Our target was a polymerase nucleotidyl transferase domain-containing protein from Bacteroidota.

Target sequence: MIDLIKNNTEALASICVEHYVKSLHLFGSAAKGDFNPKKSDLDFVVEFNDAIDPIDYADNFFSLLDALKQLFQKEVDLLSFRALRNQVIISEFNNTKVQLYAA

Starting minibinder: MRLKEKIVRFAYHELDYAKKKGYPFENALEAVEVILEEYIEVDGKISEEFLREVFKEVEEKIEEIVDDEERLEKVKELQRERFEKLLKKQQ

Co-folded model of the target and the binder:
């Protein structure tokens, strides 16, 4: 499970640099080690660099989402950290998060 | 892609995620508002016409995703209240 991430660390870092990513975290079932490859999506939270131009936000968000899907060959859910307001999601994120990239 | 289209795509993504996971749609609307407010702060004043166009298109996505008529009306009212506050901040 985590091996899929570990085997792609350099590619992931390159993708994050290209997309103005300050940090990227995995959370949820994949982060807990309960991941079933056939049934579970990979859940990520991205924090973009504060200097990102707002006009580029959506482009970088969706390009990153597509890049993660391509890299891991899996269904991916992506959330924006600065827009995260759901307390259930925030709690799960804080309880399970694994940092994959930090600028 | 135009900025309006990018924002509406993000709104749809957030609404779809909330539906998929069974979360309140209020959080999706708040996520959209956060992005819009940051654009306003950096790029200066966004036109009222632009915001009303975004509101209309996001409302169309809400109608597309939310099946229950009572829940739909509550979500549309909430979105309207949030956008009215955003418009007042422009002034």
């Amino acid at each position: 499970m985590i091996d899929l991430i570990k085997n792609n660390t350099e590619a992931l870092a390159s993708i994050c640099v290209e997309h103005y990513v300050k940090s990227l975290h995995l959370f949820g079932s994949a982060a807990k080690g309960d991941f079933n490859p056939k049934k579970s999506d990979l859940d990520f939270v991205v924090e973009f660099n504060d200097a990102i131009d707002p006009i580029d936000y959506a482009d970088n968000f969706f390009s990153l989402l597509d890049a993660l899907k391509q890299l891991f060959q899996k269904e991916v859910d992506l959330l924006s950290f600065r827009a995260l307001r759901n307390q259930v999601i925030i709690s799960e994120f804080n309880n399970t998060k694994v940092q994959l990239y930090a600028a | 892609m135009r900025l309006k289209e990018k924002i509406v795509r993000f709104a749809y993504h957030e609404l779809d995620y909330a539906k998929k996971k069974g979360y309140p749609f209020e959080n999706a609307l708040e996520a959209v508002e956060v992005i819009l407010e940051e654009y306003i702060e950096v790029d200066g004043k966004i036109s009222e016409e632009f915001l009303r166009e975004v509101f209309k298109e996001v409302e169309e996505k809400i109608e597309e995703i939310v099946d229950d008529e009572e829940r739909l009306e509550k979500v549309k009212e909430l979105q309207r209240e949030r956008f009215e506050k955003l418009l007042k901040k422009q002034q």

All structures and binding changes here came from computational predictions, and none was measured in the lab.

## Candidate 1: positions 9 and 20

We began with arginine 9 to asparagine and lysine 20 to alanine; relative to the starting binder, predicted binding deteriorated sharply. On the binder's first helix, Arg9 had rested against target Phe62, while Lys20 had formed salt bridges with target Asp41 and Asp77. Shorter, uncharged side chains plausibly gave up both interactions, but the mutant could not be placed reliably on the target. Neither mutation was kept.

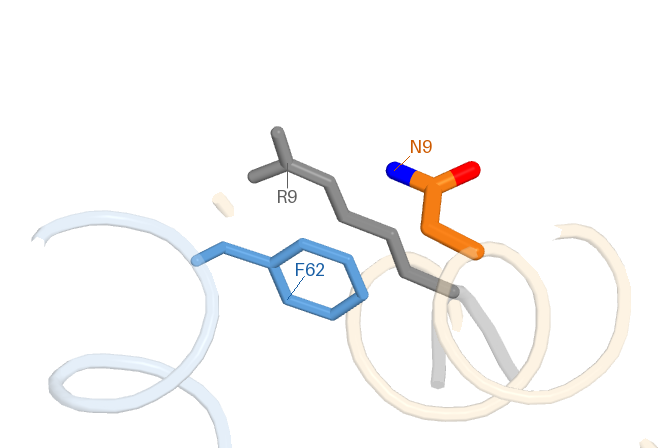
Arginine 9 to asparagine beside target Phe62, with the old side chain in gray, the new one in orange and the target in blue. Each close-up shows one of several predicted models, with close polar atoms joined by dashes; the text follows the consensus of the predictions, so the two can differ.

## Candidate 2: positions 27 and 43

After asparagine 27 to histidine and aspartate 43 to histidine, both on the second helix, predicted affinity improved. Binder His27 lost asparagine's hydrogen bond to target Asn86 but lay against both Arg85 and Asn86. Binder His43 hydrogen-bonded to target Asp53, where the aspartate had made no lasting contact, and binder Tyr17 reached target Ile89. Replacing an acid near another acid may have helped, although neither mutation was tested alone. Both were carried forward.

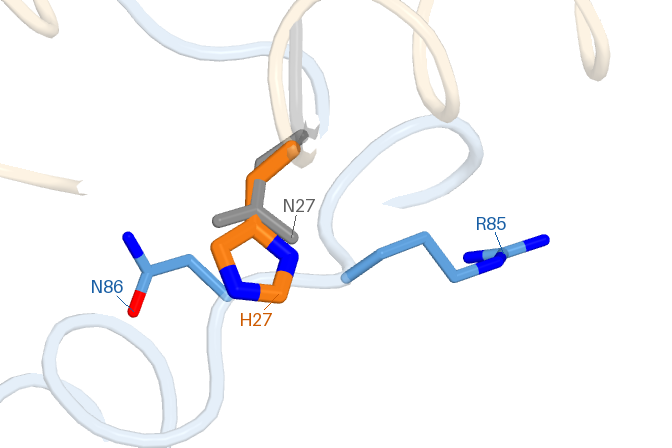
Asparagine 27 to histidine, with target Arg85 and Asn86.

## Candidate 3: positions 13 and 30

With histidine 13 to tyrosine and glutamate 30 to aspartate, binding was expected to be better. On the first helix, binder Tyr13 preserved the contacts with target Phe61 and Phe62 and the hydrogen bond to the backbone of Leu78, and it also reached Leu65. The larger ring may have filled this hydrophobic patch more completely. Binder Asp30 leaned on target Arg85 just as glutamate had, and its share of the gain was unknown. Both mutations stayed.

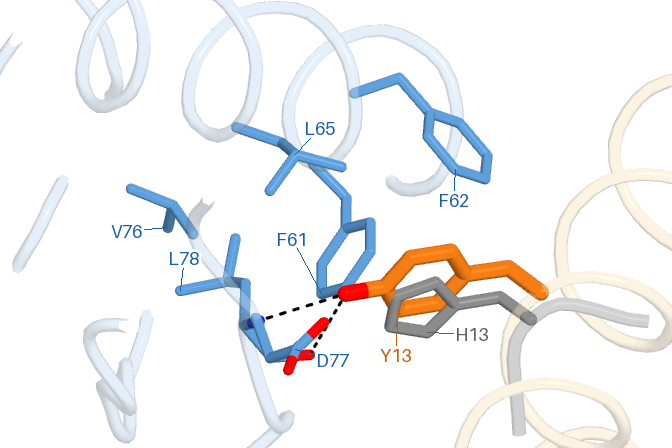
Histidine 13 to tyrosine among target Phe61, Phe62, Leu65 and Leu78.

## Candidate 4: positions 14 and 35

Next came glutamate 14 to arginine and isoleucine 35 to methionine; against the best design so far, modelled binding deteriorated. Binder residue 14 only grazed the target near Leu79 in either form, and Met35 met target Tyr57 as isoleucine had. The contacts offered no clear explanation, and the pair was dropped.

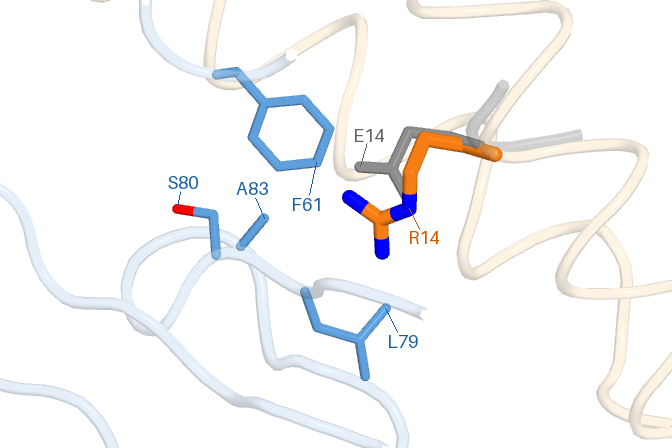
Glutamate 14 to arginine near target Phe61, Leu79, Ser80 and Ala83.

## Candidate 5: positions 6 and 43

Computed affinity after lysine 6 to isoleucine and histidine 43 to lysine was greatly reduced. On the first helix, binder Ile6 touched target Ala58 but could not replace lysine's salt bridge to Asp59. Binder Lys43 merely brushed target Asp53, despite its complementary charge, and binder Phe10 lost contact with target Tyr57. Either missing polar interaction could have been costly. Both mutations were discarded.

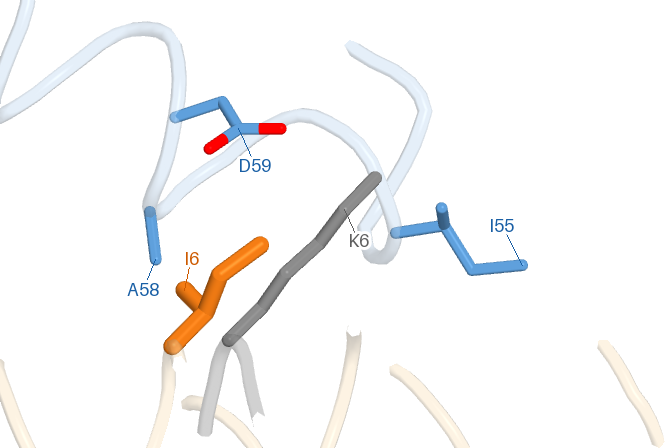
Lysine 6 to isoleucine, with target Ile55, Ala58 and Asp59.

## Candidate 6: positions 38 and 42

With glutamate 38 to aspartate and valine 42 to alanine, binding was expected to be comparable. Both mutations shortened side chains on the second helix. Binder Asp38 still formed the salt bridge to target Arg82, and both new residues touched target Pro54, which probably explained why the trimming was tolerated. The best design so far remained candidate 3.

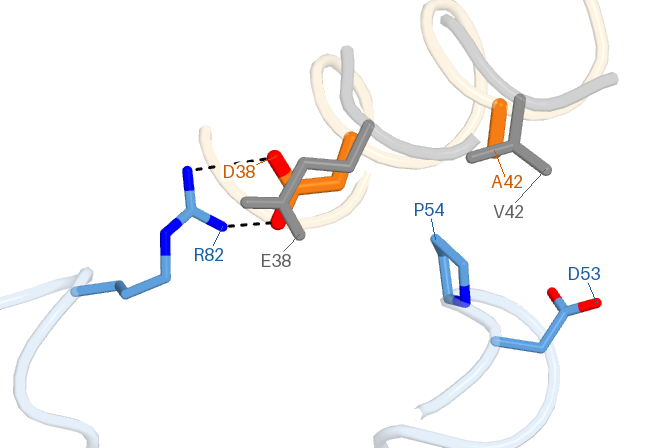
Glutamate 38 to aspartate and valine 42 to alanine, with target Asp53, Pro54 and Arg82.

## Candidate 7: positions 27 and 42

Then came histidine 27 to glutamine and valine 42 to isoleucine; relative to the best design so far, predicted binding deteriorated. Binder His27 had by now been only skimming the target, whereas Gln27 hydrogen-bonded to the backbone of target Ala83, Arg85 and Asn86. Binder Ile42 kept valine's contact with target Pro54. These contacts did not explain the loss, a reminder that added hydrogen bonds need not improve a design. Neither mutation was retained.

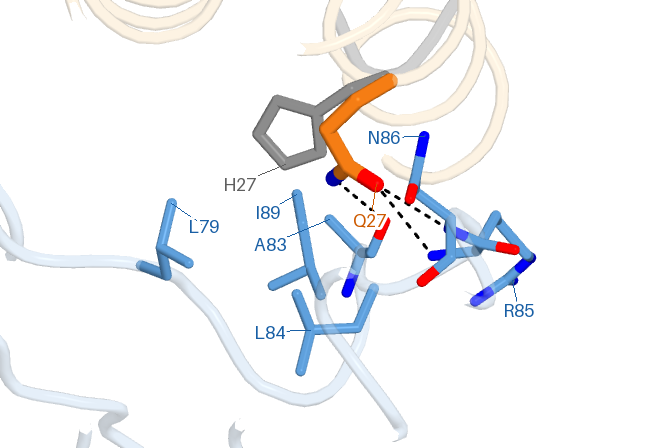
Histidine 27 to glutamine near target Ala83, Arg85 and Asn86.

## Candidate 8: positions 23 and 38

Predicted affinity after tyrosine 23 to phenylalanine and glutamate 38 to aspartate was essentially unchanged. In the loop between the first and second helices, binder Phe23 stayed against target Ile89 but let go of Val88. Binder Asp38 again paired with target Arg82. Preserving the ring and the charge seemed sufficient here, but without a gain the pair was set aside.

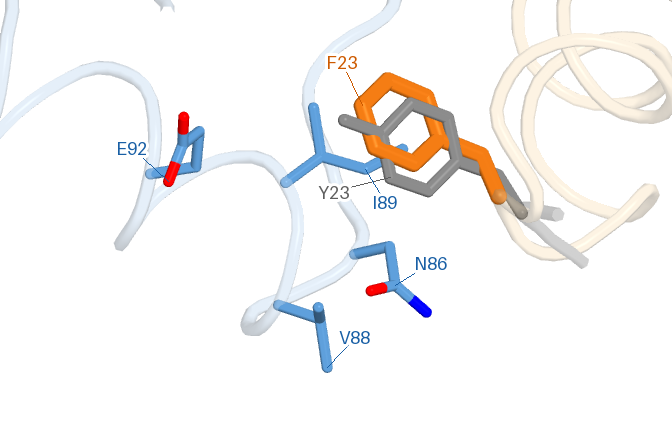
Tyrosine 23 to phenylalanine, with target Asn86, Val88, Ile89 and Glu92.

## Candidate 9: position 20

With lysine 20 to tyrosine alone, binding was expected to be poorer. The binder exchanged a salt bridge to target Asp77 for a hydrogen bond to target Asp41. A new hydrogen bond from binder Tyr23 to target Glu92 did not make up the difference. This single mutation suggested that the acidic patch preferred a positive charge to a neutral donor, and lysine stayed.

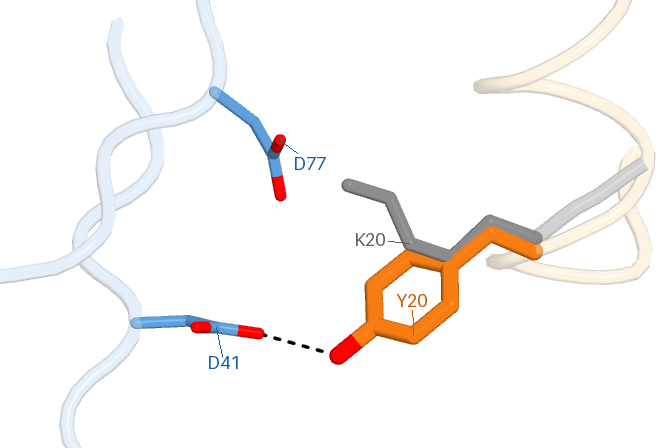
Lysine 20 to tyrosine beside target Asp41 and Asp77.

## Candidate 10: position 39

The next mutation was tyrosine 39 to isoleucine; compared with the best design so far, modelled binding improved. Both side chains reached from the second helix to target Pro54 and Ile55. Elsewhere, binder Leu3 gained contact with target Ile55, and binder Tyr23 hydrogen-bonded to target Glu92. A compact hydrophobic residue may have let the binder settle more comfortably on this nonpolar surface. Ile39 was carried forward.

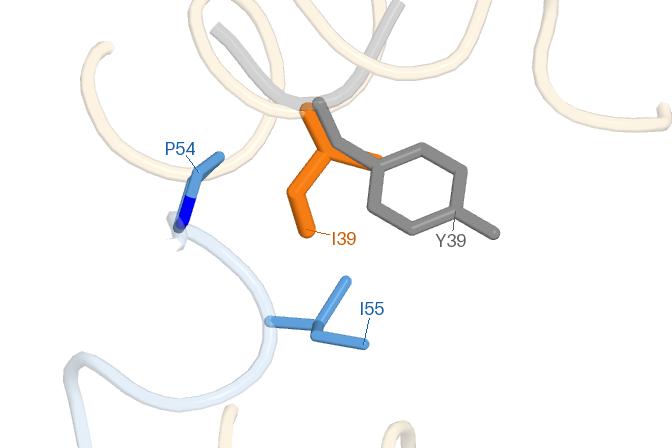
Tyrosine 39 to isoleucine, with target Pro54 and Ile55.

## Candidate 11: positions 14 and 20

After glutamate 14 to isoleucine and lysine 20 to tyrosine, computed affinity fell steeply. Binder residue 14 remained at the fringe of the interface. Tyr20 offered only a hydrogen bond to target Asp41 where lysine had paired with both Asp41 and Asp77, and neighboring binder Lys21 also lost its bridge to target Asp77. Weaker charge pairing again looked responsible, though Ile14 may have contributed. The pair was rejected.

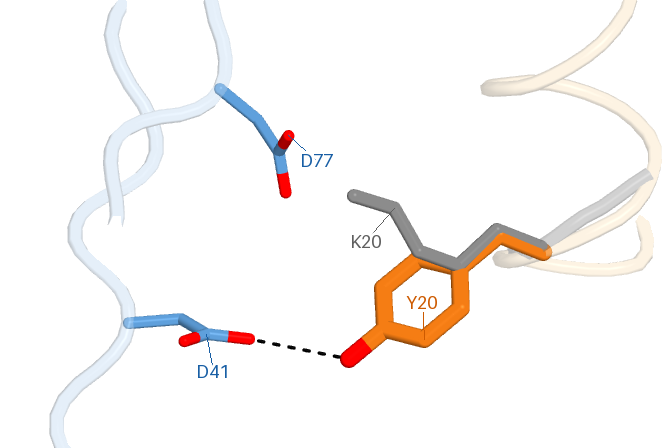
Lysine 20 to tyrosine, shown with target Asp41 and Asp77.

## Candidate 12: position 17

With tyrosine 17 to phenylalanine, binding was expected to be much the same. Either ring, projecting from the first helix, lay against target Asp77 and Leu79. Since only the hydroxyl group had been removed, it apparently contributed little. The best design so far kept its tyrosine.

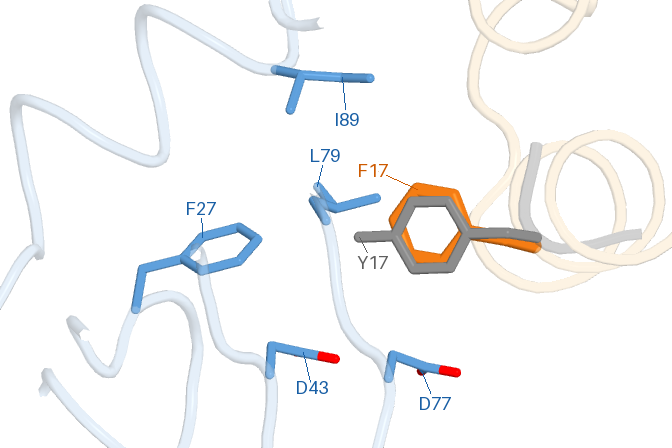
Tyrosine 17 to phenylalanine among target Phe27, Asp43, Asp77, Leu79 and Ile89.

## Candidate 13: positions 6 and 20

We then saw lysine 6 to histidine with lysine 20 to tyrosine; relative to the best design so far, predicted binding deteriorated severely. Binder His6 still touched target Asp59 but made no salt bridge, and Tyr20 again replaced charge pairing with a hydrogen bond to target Asp41. Losing positive charge at separate acidic sites probably compounded the damage. Both lysines were retained.

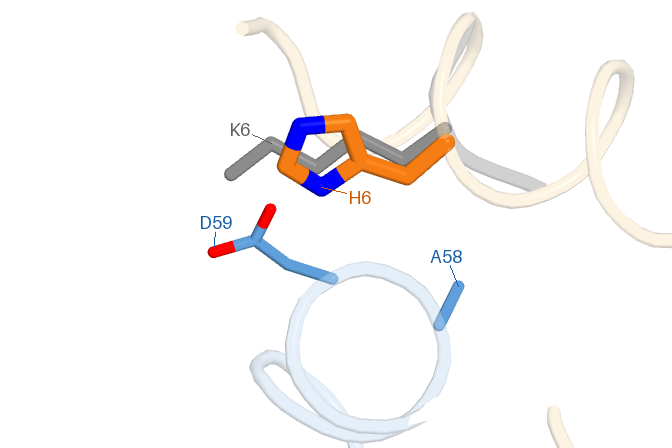
Lysine 6 to histidine beside target Ala58 and Asp59.

## Candidate 14: positions 17 and 23

Modelled affinity after tyrosine 17 to tryptophan and tyrosine 23 to phenylalanine was reduced. Binder Trp17 added target Ile89 to the existing contacts with Asp77 and Leu79. Binder Phe23 stayed on target Val88 and Ile89 but lacked the hydroxyl that had bonded to Glu92. Either tryptophan's bulk or that missing bond could have mattered, and neither mutation went forward.

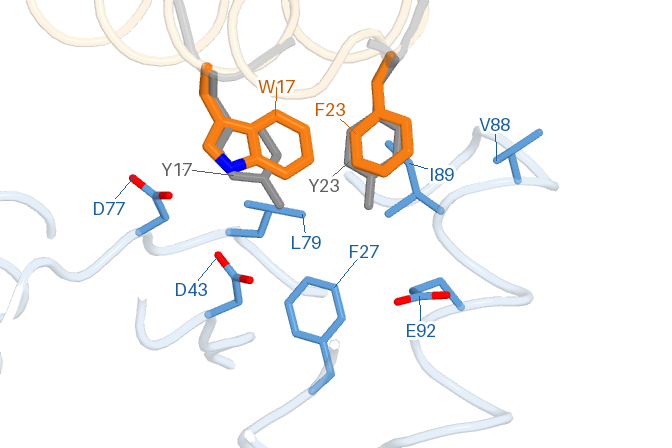
Tyrosine 17 to tryptophan and tyrosine 23 to phenylalanine, with target Asp77, Leu79, Val88, Ile89 and Glu92.

## Candidate 15: positions 14 and 38

With glutamate 14 to asparagine and glutamate 38 to aspartate, binding was expected to be better. Binder Asn14 hardly reached target Leu79, while Asp38 maintained the salt bridge to target Arg82 and the contact with Pro54. In the binder's loop, Pro24 gained target Val88 as Tyr23 lost its bond to target Glu92. Asp38 had appeared earlier in neutral pairs, hinting at a role for Asn14, but nothing isolated it and the contacts left the gain unexplained. Both were kept.

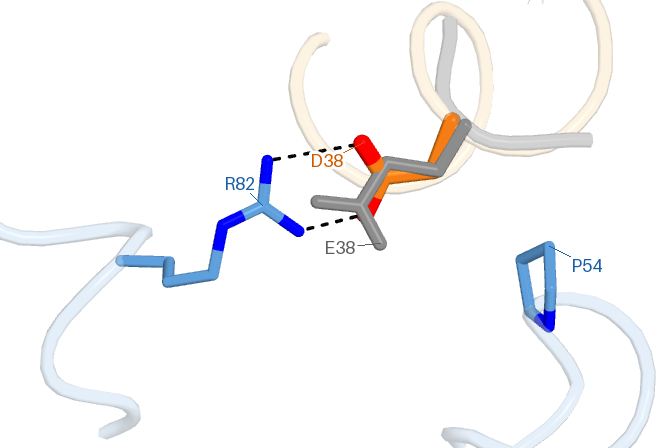
Glutamate 38 to aspartate, with target Pro54 and Arg82.

## Candidate 16: positions 9 and 17

Next were arginine 9 to isoleucine and tyrosine 17 to leucine; against the best design so far, computed binding held roughly steady. Binder Ile9 took over arginine's contact with target Phe62, and Leu17 covered target Asp77 and Leu79 as tyrosine had. Both positions therefore seemed to supply mainly nonpolar surface, which arginine can do through its long carbon chain. The mutations were not adopted.

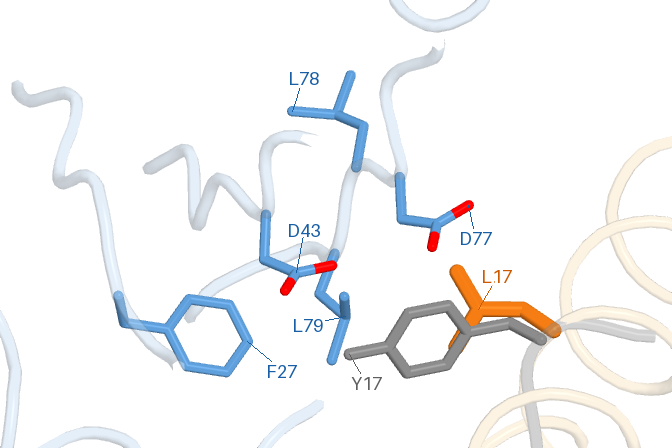
Tyrosine 17 to leucine near target Phe27, Asp43, Asp77 and Leu79.

## Candidate 17: positions 26 and 33

After glutamate 26 to phenylalanine and glutamate 33 to valine, both on the second helix, predicted affinity was reduced. Binder Phe26 found a new contact with target Asn86. However, Val33 gave up the salt bridge to target Arg85, and binder Glu37 lost its own bridge to that arginine. The added packing apparently failed to repay the lost charge pairing, and both glutamates stayed.

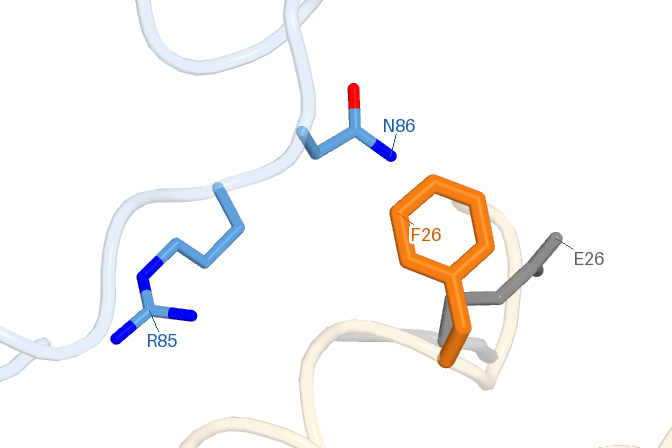
Glutamate 26 to phenylalanine, with target Arg85 and Asn86.

## Candidate 18: positions 6 and 13

With lysine 6 to glutamate and tyrosine 13 to asparagine, binding was expected to be far poorer. Binder Glu6 put a negative charge beside target Asp59, turning a salt bridge into likely repulsion. Binder Asn13 kept the hydrogen bond to the backbone of target Leu78 and the contact with Phe62, but no longer reached Phe61 or Leu65. Binder Lys21 also lost its bridge to target Asp77. Both mutations plausibly hurt, and both were discarded.

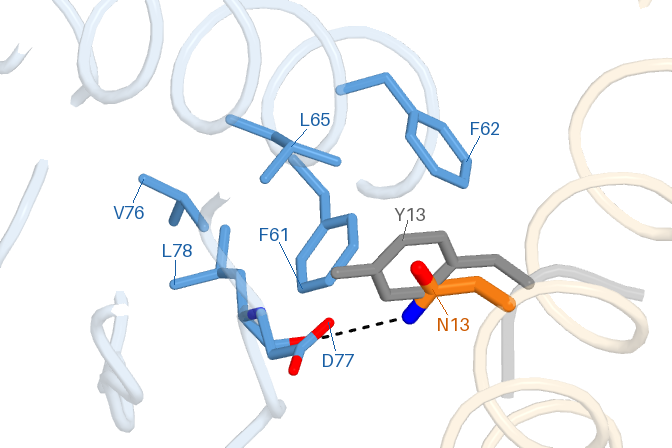
Tyrosine 13 to asparagine among target Phe61, Phe62, Leu65 and Leu78.

## The resulting design and its lessons

The best design overall was candidate 15, predicted to bind far better than the start, with a confidently modelled interface. It carried histidine 13 to tyrosine, glutamate 14 to asparagine, asparagine 27 to histidine, glutamate 30 to aspartate, glutamate 38 to aspartate, tyrosine 39 to isoleucine and aspartate 43 to histidine.

Final sequence: MRLKEKIVRFAYYNLDYAKKKGYPFEHALDAVEVILEDIIEVHGKISEEFLREVFKEVEEKIEEIVDDEERLEKVKELQRERFEKLLKKQQ

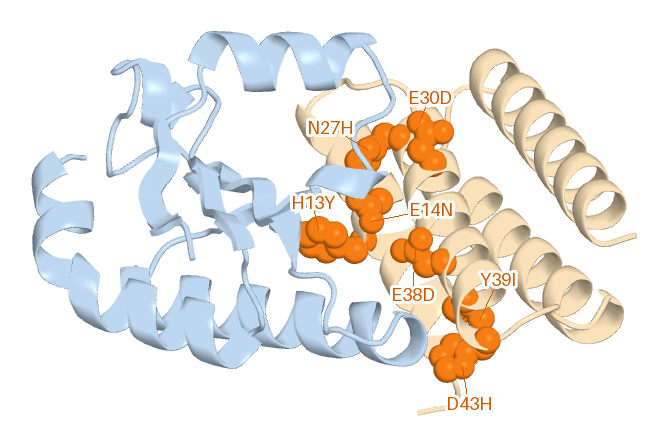
The whole final complex, with the target in pale blue, the binder in pale orange and side chains that differ from the start as orange spheres.

So what did this target want? Along the binder's first helix, the predictions favored positive charges flanking a hydrophobic middle. Lys6 paired with target Asp59, while Lys20 and Lys21 faced the target's cluster of Asp41, Asp43 and Asp77. Between them, binder Phe10 and Tyr13 laid aromatic rings on target Phe61 and Phe62, with Tyr13 also reaching Leu65 and the backbone of Leu78. Binder positions 9 and 17 were more forgiving, accepting isoleucine at the former and phenylalanine or leucine at the latter. In the loop, a ring at position 23 covered target Val88 and Ile89.

Along the second helix, the predictions favored the opposite charge, with acids at binder positions 33 and 37 for target Arg85 and at 38 for target Arg82. They also favored compact, hydrophobic Ile39 against target Pro54, and designs in which binder His43 hydrogen-bonded to target Asp53.

The changes to avoid, by these predictions, were chiefly those that broke charge pairs: every candidate that replaced binder Lys6, Lys20 or Glu33 fared worse, although only Lys20 was changed alone. Shrinking Tyr13 also looked risky, and adding bulk or hydrogen bonds elsewhere was no guarantee of better predicted binding.